# A helical minibinder on the surface of RsfS

The binder covers a surface of ribosomal silencing factor RsfS, from Lachnospiraceae, where a β-sheet meets short helices and loops. The sheet presents hydrophobic and acidic side chains, and the helical segment is rich in aromatic rings.

Target sequence: MEKEESRKLAAIAVGALEDKLGRDIKVIEIDEISPLADYFVIATGRNVNQTDAMVEATMEAAEKAGFSPDHIEGHKNGNWTLIDFKGVVVHVFDEEARGFYDLDRIWKDGKQIEPDEL

Starting minibinder, 87 residues: QKFSKEELKNALQIILYLVFRYYYKKNGDIDYDKAVEILDYFADRMIEKSDSNDPEDLKKYFEKAAEILKSVSDYDDLRAKFEALLQ

All structures and changes in binding described here come from computation, not measurement. The binder's first helix crosses the sheet at target Trp80, Leu82 and Asp84, while its second meets the stretch from target Phe100 to Ile106. Each swap is made in the running best, initially the starting design. Residues belong to the binder unless marked as the target's.

## 1. Ile15Val

Ile15, in the first helix, rests against target Trp80. Shortening it to valine leaves the score essentially level, and isoleucine stays. Valine still reaches the indole ring, so the extra carbon appears dispensable.

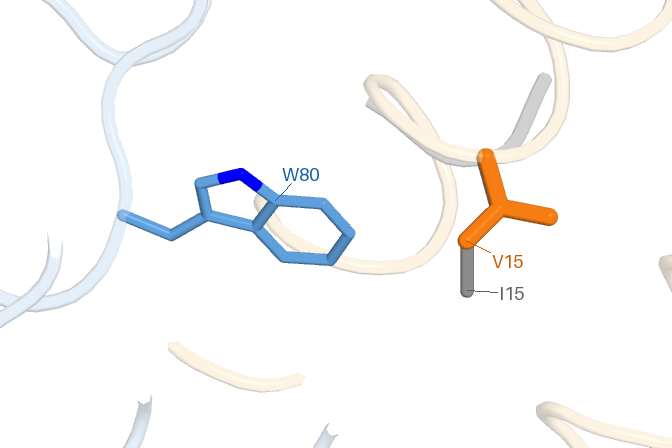
Ile15Val beside target Trp80, with the old side chain gray, the new one orange and the target blue. Throughout, dashed lines are the polar contacts of just the one model drawn; the text counts only contacts that most of the models share.

## 2. Gln1Asn

The N-terminal Gln1 lies against target Glu96. With asparagine, the design ties with the running best and is set aside. The shorter amide only grazes Glu96, and Phe42 loses contact with target Leu103; neither contact seems decisive.

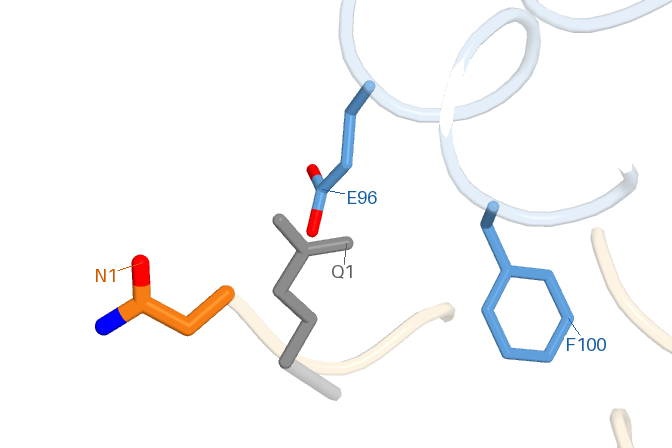
Gln1Asn with target Glu96 and Phe100.

## 3. Lys49Phe

Lys49, in the second helix, leans on target Phe100. The score is indifferent to phenylalanine here, so lysine remains. The new ring meets the same partner, suggesting that lysine's hydrocarbon stem already serves as well.

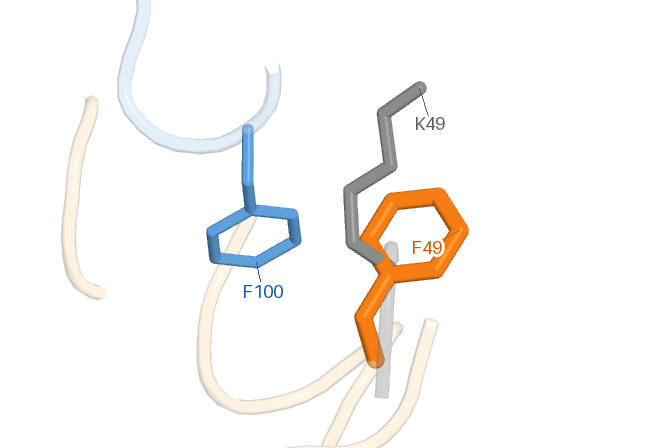
Lys49Phe beside target Phe100, with the old binder laid onto the new pose.

## 4. Phe3Asn

From the N-terminal loop, Phe3 contacts target Glu96, Ala97 and Phe100. Asparagine proves comparable by the score and is not adopted. It holds no steady contact, and Gln1 also leaves target Glu96, so this tail probably adds little to predicted binding.

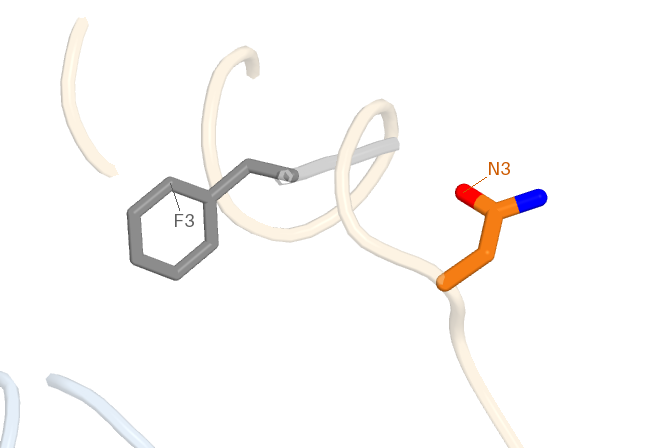
Phe3Asn, with the old binder laid onto the new pose and no target residue near enough to draw.

## 5. Ile14Trp

Ile14, in the first helix, sits among target Glu73, Trp80 and Leu82. The tryptophan design is far inferior by the score and is discarded. It cannot be placed reliably on the target, so its contacts are unknown. An indole is probably too large for the space between helix and sheet.

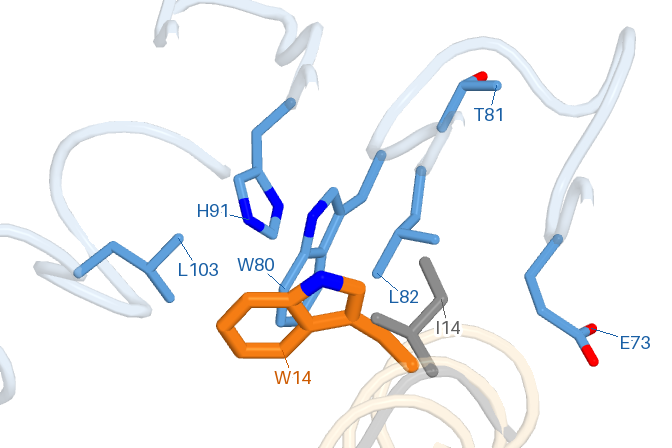
Ile14Trp laid onto the earlier design's pose, among target residues including Glu73, Trp80 and Leu82.

## 6. Tyr61Trp

Tyr61, in the third helix, has no steady contact with the target. Tryptophan is superior by the score, and this design becomes the running best. Trp61 also stays off the target, although Arg45 now rests against target Tyr101. The larger ring may adjust the binder's internal packing, but direct contacts do not explain the gain.

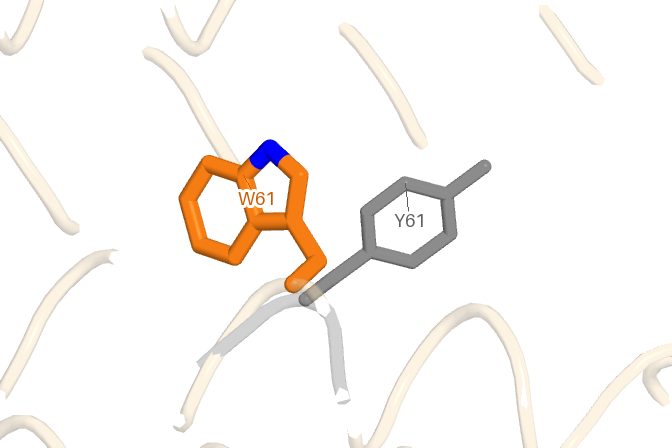
Tyr61Trp, with no target residue close enough to draw.

## 7. Arg21Lys

Arg21, in the first helix, forms a salt bridge with target Asp84, touches target Leu36, and hydrogen-bonds to the backbone of target Leu36 and Lys86. By the score lysine is inferior, and arginine stays. Only the salt bridge survives, and Arg45 loses target Tyr101. Charge alone seems insufficient: a branched guanidinium group can engage several acceptors across a wider span than lysine's amine.

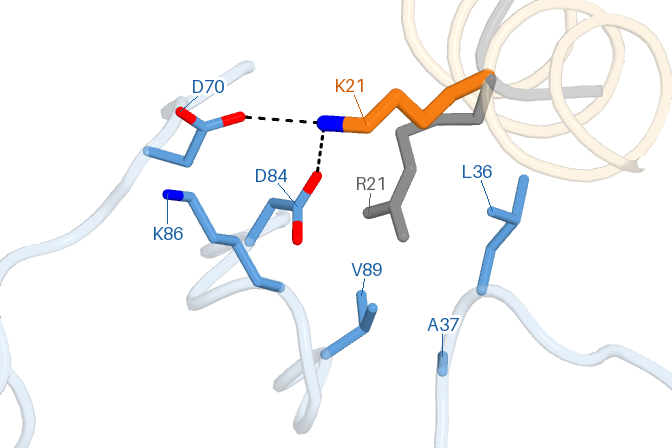
Arg21Lys with target residues including Leu36, Asp84 and Lys86.

## 8. Glu7Phe

Glu7, early in the first helix, touches target Asn79 and lies near the like charge of target Asp94. Phenylalanine makes the design far inferior by the score, and the swap is dropped. The ring keeps Asn79 and adds target Ala97, Phe100 and Tyr101. Arg45 gains a salt bridge to target Asp102, while Ser50 leaves target Phe100. These contacts do not explain so large a loss, though the ring may crowd the target's aromatic patch.

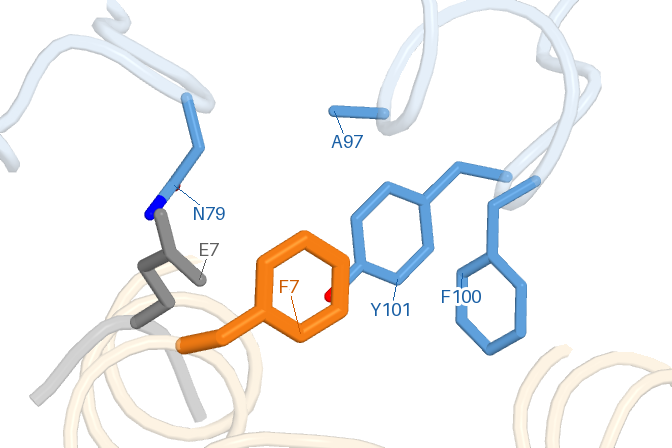
Glu7Phe with target Asn79, Ala97, Phe100 and Tyr101.

## 9. Ile38Leu

Ile38, in the second helix, makes no lasting target contact. Its isomer leucine scores about the same and is not carried forward. It reaches target Ile106 and Trp107, but this added hydrophobic contact apparently matters little.

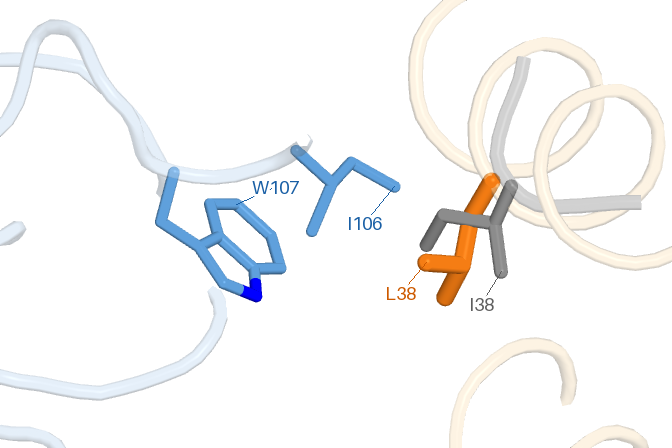
Ile38Leu with target Ile106 and Trp107.

## 10. Ala11Met

Ala11, in the first helix, nestles against target Trp80 and Tyr101. The score rates methionine inferior, so alanine remains. Methionine keeps both partners and adds target Phe100, but Tyr41 loses its hydrogen bond to the backbone of target Tyr101. The longer chain may act as a wedge where a methyl group fits.

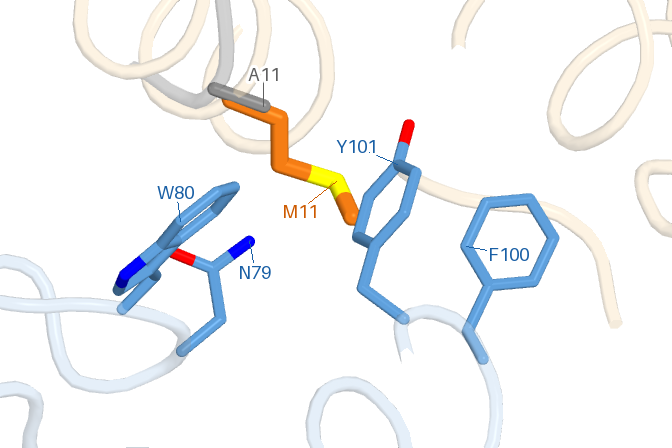
Ala11Met among target Asn79, Trp80, Phe100 and Tyr101.

## 11. Ser50Tyr

Ser50, in the loop after the second helix, touches target Phe100. With tyrosine the design is inferior by the score and is not kept. The ring finds no steady partner, and the binder shifts. New contacts, including a salt bridge from Glu63 to target Arg105, seem not to repay the losses: Ile15 leaves target Trp80, and Tyr41 loses its hydrogen bonds to the backbone of target Tyr101 and Asp102.

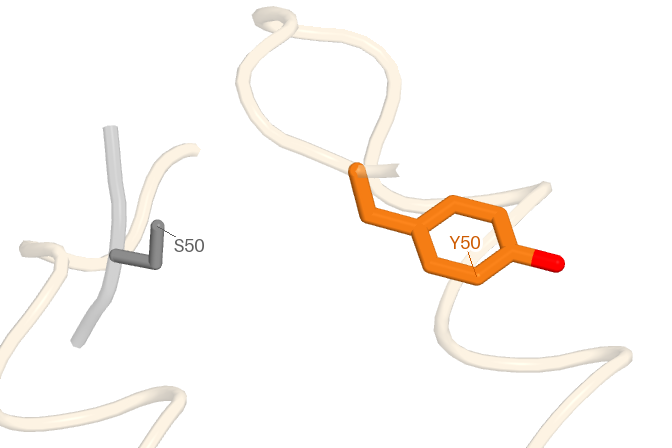
Ser50Tyr, with the old binder laid onto the new pose and no target residue within drawing range.

## 12. Lys26Thr

Lys26, late in the first helix, has no stable partner on the target. Threonine is far superior by the score and joins Trp61 in the running best. It merely brushes target Pro35, while Gln13 gains contact with target Glu73 and Ser50 loosens from target Phe100. A short, uncharged side chain may let the helix settle beside the target's loop, but such modest changes do not fully explain the gain.

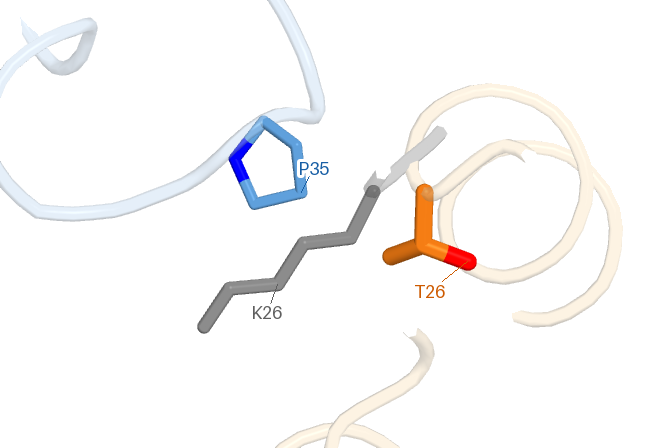
Lys26Thr beside target Pro35.

## 13. Ser50Ile

Ser50 now only skims target Phe100. Swapping in isoleucine gives a far inferior score, and serine stays. Isoleucine has no steady target contact, the binder shifts, and Tyr41 loses its backbone hydrogen bonds and its contact with target Arg105. As with tyrosine, bulk in this loop probably disturbs how the second helix sits.

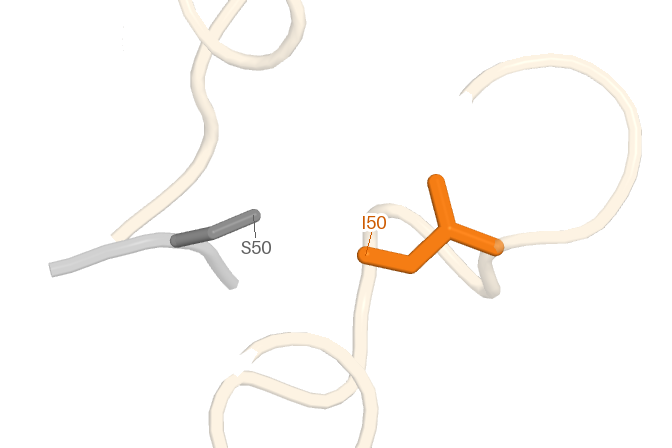
Ser50Ile, with the old binder laid onto the new pose and no target residue near enough to show.

## 14. Glu6Arg

Glu6, in the first helix, grazes target Asn77. Reversing its charge leaves the score about even and the running best unchanged. Arginine hydrogen-bonds to Asn77, and Arg45 gains contact with target Phe100. A bond at the rim may do little more than replace one to water.

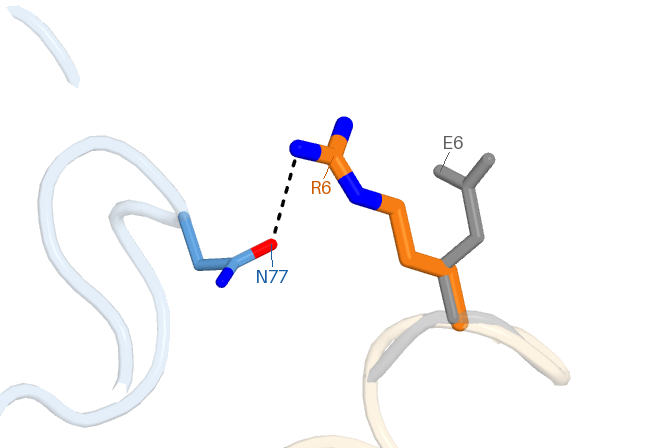
Glu6Arg beside target Asn77.

## 15. Tyr41Arg

Tyr41, in the second helix, lies against target Arg105 and Ile106 and hydrogen-bonds to the backbone of target Tyr101 and Asp102. Arginine is inferior by the score and is rejected. It still touches Ile106, bonds to that residue's backbone and forms a salt bridge with target Asp109. Phe42 trades target Tyr101 for Ile106, and Arg45 gains contacts. The new polar links seem only partly to replace those of tyrosine.

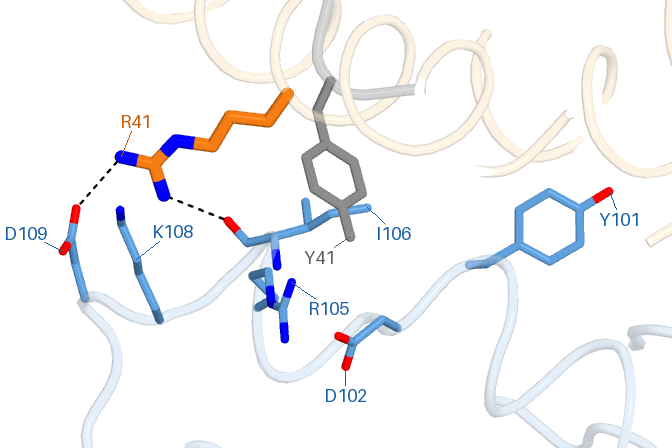
Tyr41Arg with target residues including Tyr101, Asp102, Ile106 and Asp109.

## 16. Tyr41Ile

The same Tyr41, with its ring contacts and hydrogen bonds, is swapped for isoleucine. By the score the design is far inferior, so tyrosine is retained. Only the contact with target Ile106 remains. Unlike arginine, this side chain offers no substitute hydrogen bonds, which may explain the larger loss.

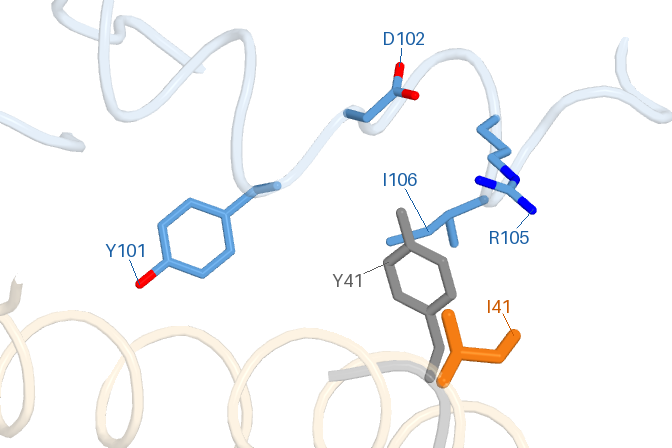
Tyr41Ile with target Tyr101, Asp102, Arg105 and Ile106.

## What the target wants

The best design carries Tyr61Trp and Lys26Thr. It is far superior to the start by the score, and its interface is predicted with confidence.

Final sequence: QKFSKEELKNALQIILYLVFRYYYKTNGDIDYDKAVEILDYFADRMIEKSDSNDPEDLKKWFEKAAEILKSVSDYDDLRAKFEALLQ

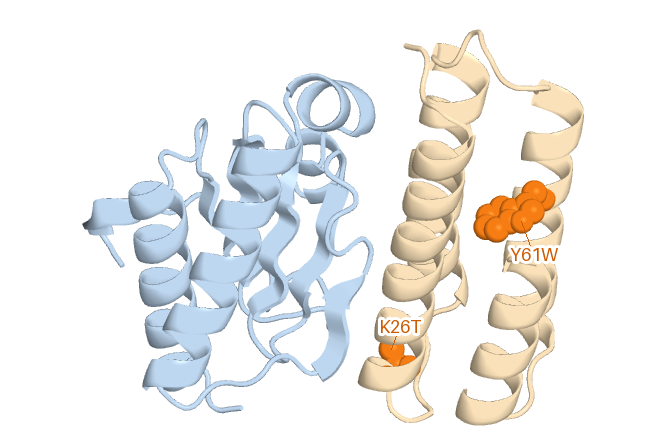
The final complex, with the target pale blue, the binder pale orange, and Thr26 and Trp61 as orange spheres.

The predictions favor a close-fitting first helix, with small Ala11 against target Trp80 and Tyr101 and medium-sized, aliphatic Ile14 over the sheet. Tyr17, Leu18 and Phe42 also line the interface, although no swap tests them. The preferred anchors hydrogen-bond to the target's backbone: arginine at 21, which also pairs with target Asp84, and tyrosine at 41. Outside the main contacts, the predictions favor threonine at 26 and tryptophan at 61, for uncertain reasons.

Positions 1, 3, 6, 15, 38 and 49 tolerate the swaps tried. The predictions disfavor added bulk at 11, 14 and 50, phenylalanine at 7, and new contacts that come at the expense of the hydrogen bonds from Arg21 and Tyr41 to the target's backbone.